# Antibody Fv variants against a heavy-metal-associated domain protein

The target was a heavy-metal-associated domain-containing protein from Candidatus Scalindua sp.

Target sequence: MLKQKNITVEITGMSCASCAQKIESAIGNAEGVSESIVNFATRKATVTGSVSAEEIHKIIEDLSYSVVKDEALAVSEESSSPS

Starting Fv, numbered sequentially along each chain: VH: QVQLQESGPGLVKPSETLSLTCTVSGGSIFEGNNAWGWIRQPPGKGLEWIGSISQSGTTYYNPSLKSRVTISVDTSKNQFSLKMNSMTAADTAVYYCARGPGHYQSGGRPYPKDNIPYWGQGTLVTVSS VL: QSALTQPPSVSGAPGQRVAISCTGSSAIDIADMLIHWYQQLPRTAPKLLIYGDSRRASGVPDRFSGSQSGTSASLVITGLQPEDEADYFCQSLDFSLNALVFGTGTKVTVL

Here is the predicted structure of the unmutated complex.
């Protein structure tokens, strides 16, 4: 059986629900994606498939939105950054 | 690399049914999350999407054509087909088979993928008495 | 129901830049749509060039680029070459009809 990944990504820059639907569709169109859910209220994309997190990040960034770094890197950046 | 080839009659009489077949080579129509579709283009005019089918049998049809179109898959032959009833002169066109649009799930509902990366060569179908 | 409208033709000399617009009907804001672009050389099948507004399909040279700003999508060809003389179509999904729609098409002429 193909190995499926369940990847969650936090997105910044969404200003409306239609933005979430566009991102959801763009991710859903990618090769290897079987499920794509983008929740406007939580600002998270949940993606199932054989697609990499790197590809998902690129899709989001190509639409001019931003991705919060993965938790290990994001924790490092959050604690080292003057906020 | 996946390749697509249309086959079927080049001439259909008015009111009769068009039947076209697309043979897929270089890959299985069962593999991956793909859908298989038909697009047409009247000579010198634009492109019109007809419909698509997934390997599970989920179909999407152009609403303007839905009443007279059936798309099906023959898995044993690695083929998919178009039937279009009640042909008229307005249906004269080049007919393309294509891989895509596929489907993805969101909230338990299927949605079509909406780009079309692979096209057949096209076959001209003329509707004439 | 939405329609995607393109200029019927654009032209440029070799080496120049041409741009092709794709706009929705007055009832449809294309900012919510993913726009894909196809090149159709004479007597050939369409070929996917750009998908998801701006992403190049495999093997498409950098001189083709796509973008979208709120009211329209655009395909830009820089360094125009004679082999770019073709018809170009935008395409999207109409969510209300759950149907793929193509733009009206643009003939690019290389002078």

All structures and effects on binding were predicted computationally, and none was measured.

## CDR-H3 and the light-chain loops

Heavy-chain G107L + light-chain D32E was expected to bind about as well as the starting design, which remained the incumbent, or best design so far. In CDR-H3, Leu107 rested against target Ile37, which glycine had only grazed. In CDR-L1, the longer Glu32 still touched target Ser18 but lacked the aspartate's hydrogen bond. A small gain may have offset a small loss.

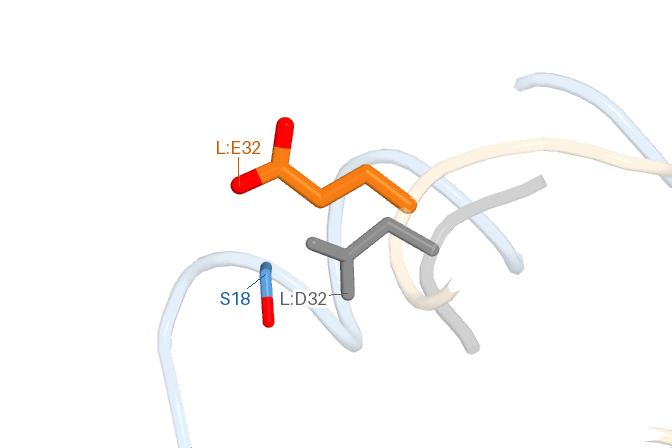
Light-chain D32E beside target Ser18, with the old side chain in gray, the new one in orange and target residues in blue. Here and below, any dashes link polar atoms that lie close in one sampled model; the description keeps to bonds found in a majority of the models.

Light-chain L34M + G52F + D53N was expected to be a weaker binder than the incumbent. Leu34 had lain against target Lys22, Ser25 and Ala26, Gly52 had just reached target Leu63, and Asp53 had formed a salt bridge with Lys22. The variant could not be placed reliably, so its contacts were unknown. Removing the charge at position 53 or crowding CDR-L2 with a ring could each have been costly.

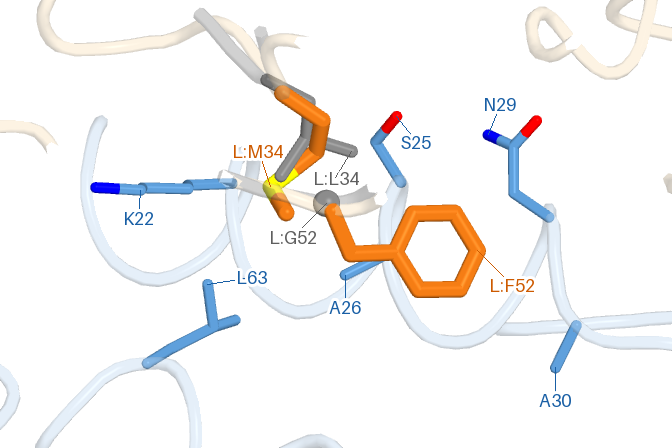
Light-chain L34M + G52F with target Lys22, Ser25, Ala26 and Leu63.

Heavy-chain Y104V + light-chain R55F also gave a weaker expected binder. Tyr104 had covered target Gly28 and Ser36, while light-chain Arg55 had made salt bridges with target Glu55 and Asp62, despite the like charge of target Lys58 nearby. No dependable complex emerged. Valine has less reach than tyrosine, and phenylalanine cannot pair with carboxylates, so either change might have contributed.

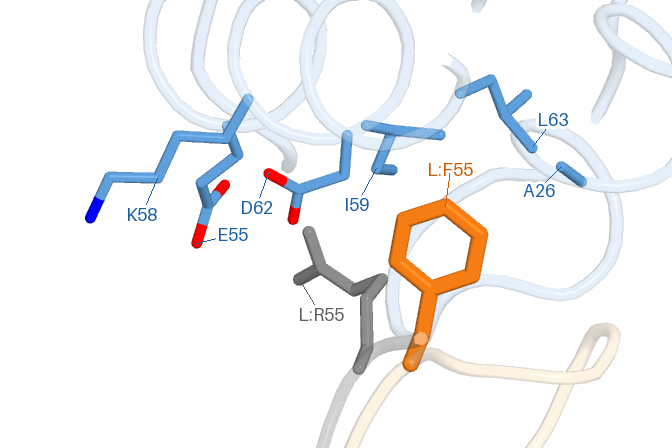
Light-chain R55F near target Glu55, Lys58 and Asp62.

With heavy-chain R99H + light-chain L34D, binding was again expected to weaken. Arg99 had made only marginal contact with target Glu31, whereas Leu34 had sat against the helix carrying target Ser25 and Ala26. The new binding mode was uncertain, but shielding an aspartate from water there, with no evident partner, would plausibly be unfavorable.

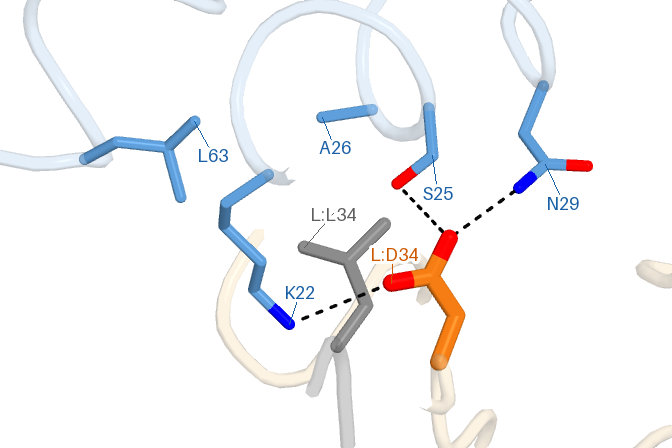
Light-chain L34D facing target Lys22, Ser25 and Ala26.

## CDR-H3 along the target's helix and strand

The variant heavy-chain G107I + K113W was expected to be a weaker binder. Gly107 had skimmed target Glu35 and Ile37. Lys113 had lain along target Asn29 and hydrogen-bonded to the backbone of target Ala30 and Val33, in the loop after the helix. The model did not settle on a complex, though a rigid indole seemed a poor substitute for a flexible amine reaching backbone carbonyls.

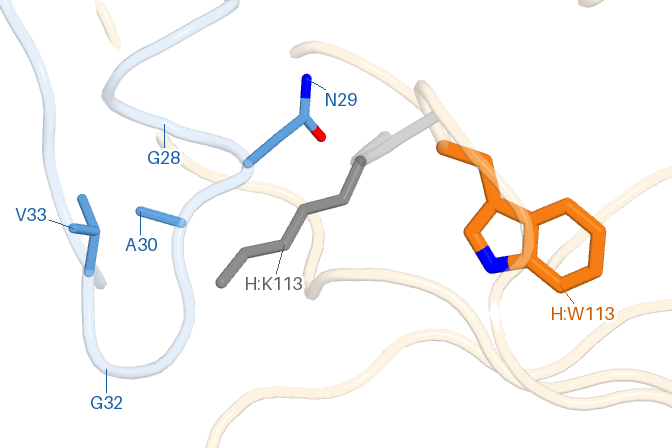
Heavy-chain K113W near target Asn29, Ala30 and Val33.

Heavy-chain S106R + light-chain L34N left expected binding about the same, and the incumbent was kept. Ser106 had hydrogen-bonded to target Glu24 and the backbone of target Ser36; arginine instead leaned on Glu24 and formed a salt bridge with it. Asn34 kept leucine's contact with target Ala26 and made hydrogen bonds to target Ser25 and the Lys22 backbone. Both sites apparently accepted an alternative set of polar interactions, at least in combination.

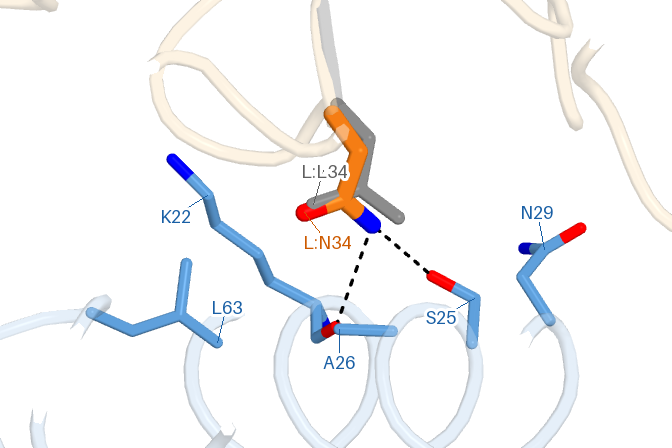
Light-chain L34N with target Lys22, Ser25 and Ala26.

A much weaker binder was expected from heavy-chain Y104F + S106F + light-chain G52P. The changes removed the hydroxyl of Tyr104, which had lain over target Gly28, and that of Ser106, a hydrogen-bonding partner for target Glu24. Proline also constrained the CDR-L2 backbone near target Leu63. Without a trustworthy model of the complex, these possible costs could not be separated.

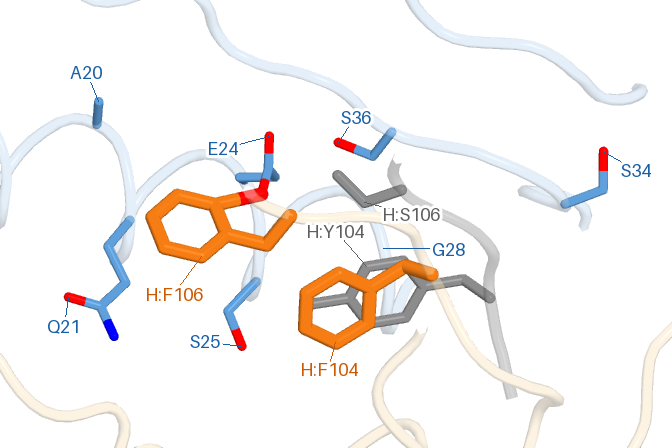
Heavy-chain Y104F + S106F near target Glu24, Gly28 and Ser36.

## CDR-L1 and the flanks of CDR-H3

Heavy-chain N115R + light-chain D32K was expected to be a much stronger binder and became the incumbent. Asn115 had scarcely reached target Asn29, but arginine hydrogen-bonded to its backbone and formed a salt bridge with target Glu31. Lys32 traded aspartate's hydrogen bond to target Ser18 for simple contact. Nearby, the backbone of light-chain Met33 gained a hydrogen bond to target Lys22, and Leu34 came against Asn29. Arginine's reach and a resettled CDR-L1 may both have helped.

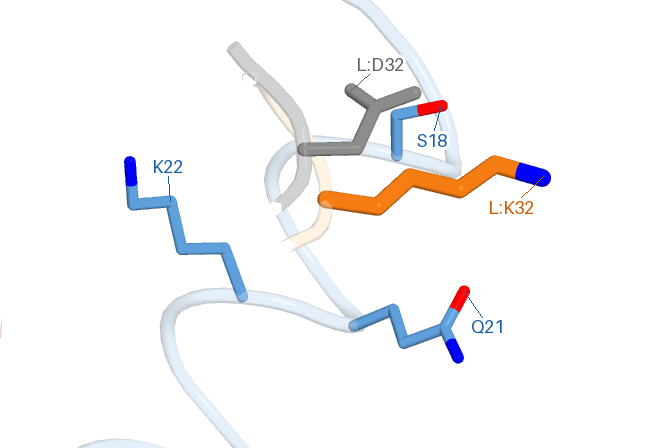
Light-chain D32K beside target Ser18, Gln21 and Lys22.

Added to that design, heavy-chain G107Y + light-chain K32T yielded a stronger expected binder, and both changes were carried forward. Tyr107 lay against target Ile37, supplying a hydrophobic face that glycine lacked. Thr32 touched target Gln21 as well as Ser18, and heavy-chain Ser106 drew closer to target Glu24. Better surface coverage was a plausible cause, although leucine had also reached Ile37 in a variant with no net gain.

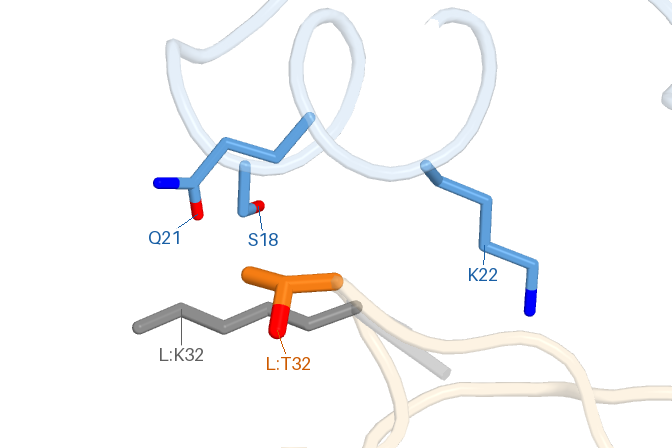
Light-chain K32T beside target Ser18, Gln21 and Lys22.

Heavy-chain R115N + light-chain T32G was expected to be a weaker binder than this incumbent. Restoring asparagine removed the bonds to target Asn29 and Glu31, and Gly32 only brushed target Ser18, Gln21 and Lys22. The light-chain contacts from Met33 to Lys22 and from Leu34 to Asn29 also disappeared. Heavy-chain Tyr104 gained contact with target Ser25, which apparently did not compensate.

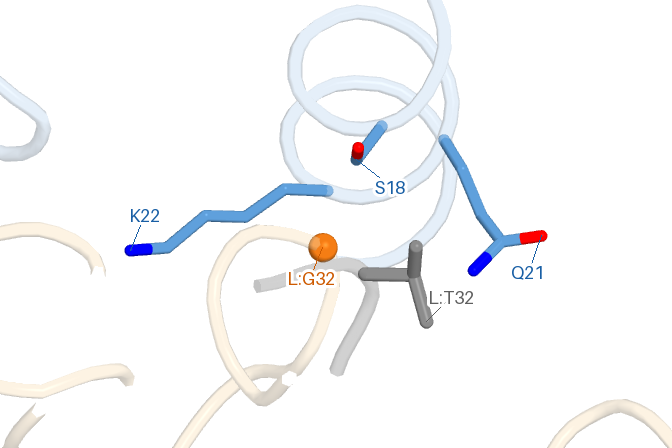
Light-chain T32G beside target Ser18, Gln21 and Lys22.

For heavy-chain Y104K + light-chain L34E, the expectation was a much weaker binder. Tyr104 had rested on target Gly28, and Leu34 on target Ser25, Ala26 and Asn29. No reliable arrangement was found for the variant. Both changes brought charge to an uncharged stretch of helix, probably at a cost in desolvation.

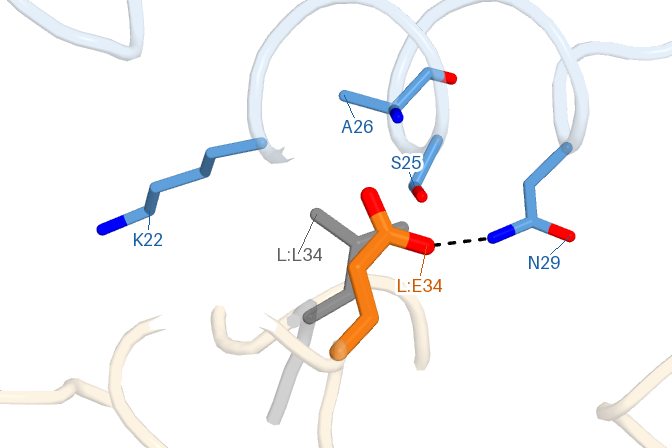
Light-chain L34E facing target Ser25, Ala26 and Asn29.

Heavy-chain R115N + light-chain F95Q was likewise expected to bind much more weakly. Asn115 again failed to reproduce arginine's bonds to target Asn29 and Glu31. In CDR-L3, Gln95 hydrogen-bonded to target Gln21 but gave up the ring's contact with target Ser25. Heavy-chain Tyr104 gained contact with target Ser25 and Ser36, while Ser106 fitted less closely against target Glu24. The two reversions together suggested that Arg115 was useful, though neither isolated it.

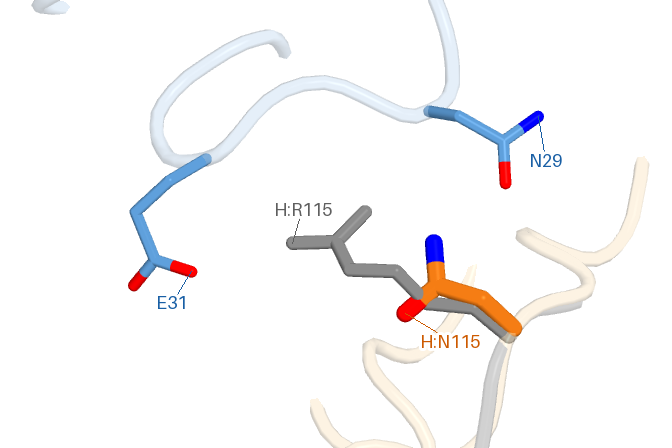
Heavy-chain R115N with target Asn29 and Glu31.

## Heavy-chain position 104 and the surrounding interface

Heavy-chain Y104F + Y107R was expected to be a weaker binder. Phe104 preserved the contact with target Gly28 and added target Ser36. Arg107 stayed against target Ile37 while forming a salt bridge with target Glu24 and a hydrogen bond to the target Val38 backbone. Against these gains, heavy-chain Ser106 lost its snug fit with Glu24. The contacts did not readily explain the decline.

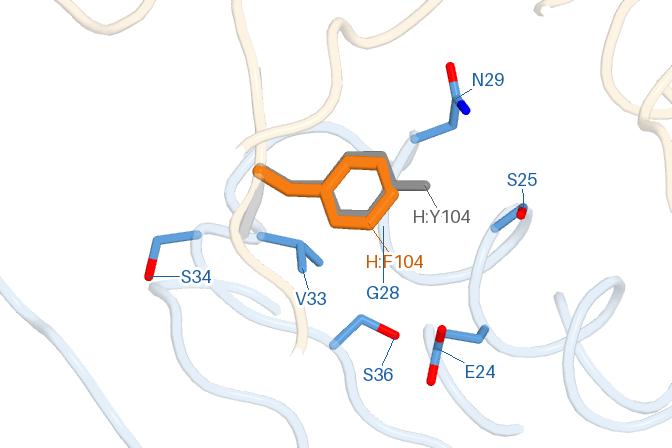
Heavy-chain Y104F with target Gly28 and Ser36.

Expected binding was much weaker with heavy-chain Y104S + Y107K. Ser104 replaced the ring's contact with hydrogen bonds to the backbone of target Gly28 and Ser34, and Lys107 still touched target Ile37. Heavy-chain Ser106 lost its close contact with target Glu24 and its bond to Ser36, and Asp114 lost its backbone bond to target Asn29. The backbones of light-chain Ile30 and Thr32 gained bonds to target Lys22 and Ser25, respectively. Removing both rings seemed to have unseated part of CDR-H3.

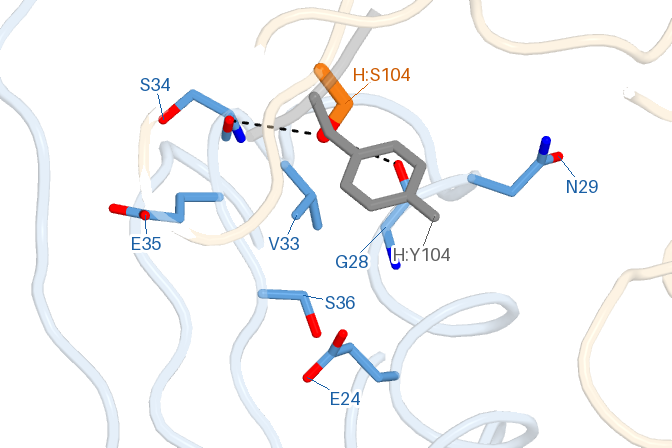
Heavy-chain Y104S with target Gly28 and Ser34.

Heavy-chain Y104L + light-chain S54L also produced a much weaker expected binder. Ser54, in CDR-L2, had been at the fringe of target Asp62, an unpromising neighbor for leucine. At position 104, a branched side chain may have covered target Gly28 less well than a flat ring. Both explanations were tentative because the variant's placement was unresolved.

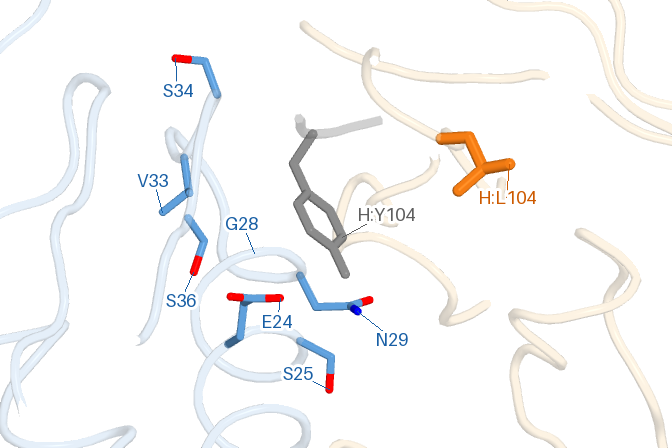
Heavy-chain Y104L, laid onto the earlier design's pose, near target Gly28 and Ser36.

The pairing of heavy-chain Y104F + light-chain D53W was expected to be a much weaker binder. Phe104 again touched target Gly28 and Ser36. Trp53 lay against target Lys22 and Leu63, but aspartate's salt bridge to Lys22 was gone. Also lost were the light-chain Met33 bond to Lys22 and the close contacts of light-chain Phe95 with target Ser25 and heavy-chain Ser106 with target Glu24. Y104F had fared less poorly with Y107R, which suggested that disturbing the Lys22 site added to the cost.

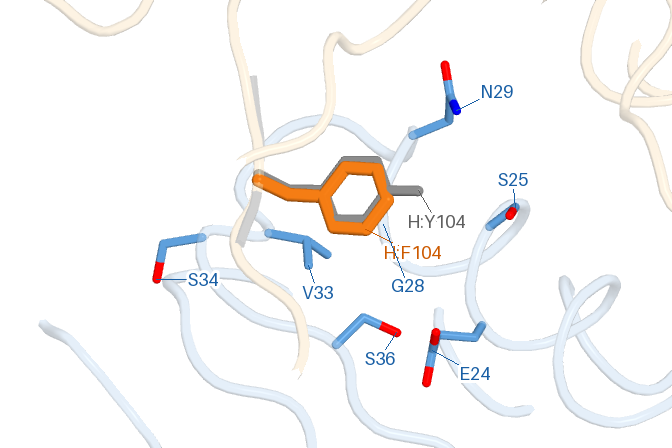
Heavy-chain Y104F near target Ser25, Gly28 and Ser36.

## The contacts around target Asn29 and Ser18

Heavy-chain P101N + D114T + light-chain T32K was expected to be a stronger binder and replaced the incumbent. Pro101 had grazed target Glu31, and Asn101 made no lasting target contact. Thr114 retained aspartate's backbone and side-chain hydrogen bonds to target Asn29, and Lys32, like threonine, touched target Ser18 and Gln21. Heavy-chain Arg115 actually lost its salt bridge with Glu31. The contacts thus left the gain unexplained, though altered loop flexibility or less negative charge might have contributed.

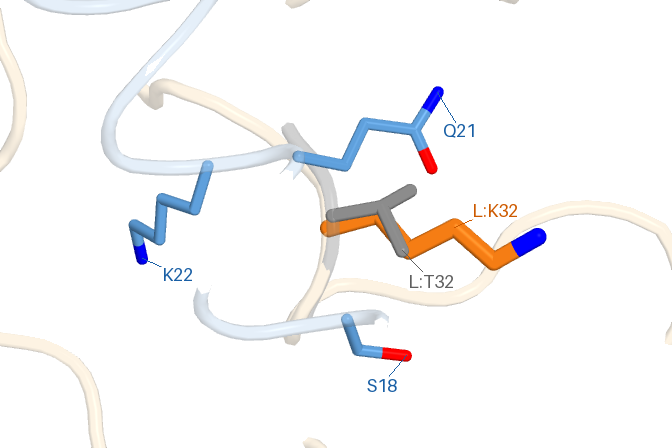
Light-chain T32K beside target Ser18, Gln21 and Lys22.

## The interface as a whole

That variant was the best overall. It carried heavy-chain P101N + G107Y + D114T + N115R and light-chain D32K, had a confidently modelled interface, and was expected to be a much stronger binder than the starting Fv.

Final design: VH: QVQLQESGPGLVKPSETLSLTCTVSGGSIFEGNNAWGWIRQPPGKGLEWIGSISQSGTTYYNPSLKSRVTISVDTSKNQFSLKMNSMTAADTAVYYCARGNGHYQSYGRPYPKTRIPYWGQGTLVTVSS VL: QSALTQPPSVSGAPGQRVAISCTGSSAIDIAKMLIHWYQQLPRTAPKLLIYGDSRRASGVPDRFSGSQSGTSASLVITGLQPEDEADYFCQSLDFSLNALVFGTGTKVTVL

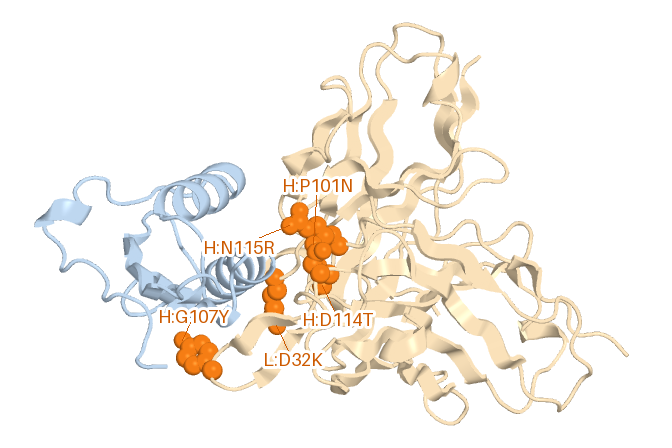
The final complex, with the target in pale blue, the Fv in pale orange and side chains that differ from the start as orange spheres.

Because changes were always combined, preferences at single positions remained inferences. In the heavy chain, the predictions favored tyrosine at position 104 over target Gly28 and at 107 against target Ile37. Between them, Gln105 paired its backbone with target Ser34 and Ser36, and position 106 suited a hydrogen-bond donor for target Glu24. Around target Asn29, they favored Lys113 reaching the loop backbone, a small hydrogen-bonding residue at 114, and arginine at 115, whose salt bridge with target Glu31 appeared dispensable.

In the light chain, the predictions favored surrounding target Lys22 with Asp53, framework Gln68 and the Met33 backbone, and meeting target Glu55 and Asp62 with Arg55. The best designs had lysine or threonine at position 32, with Leu34 and Phe95 against the helix near target Ser25, although asparagine appeared tolerable at 34.

The predictions disfavored variants that replaced heavy-chain Tyr104, placed an acid at light-chain position 34, or removed the charges of light-chain Asp53 and Arg55. Extra hydrogen bonds or salt bridges did not rescue variants that gave up aromatic contact with the target.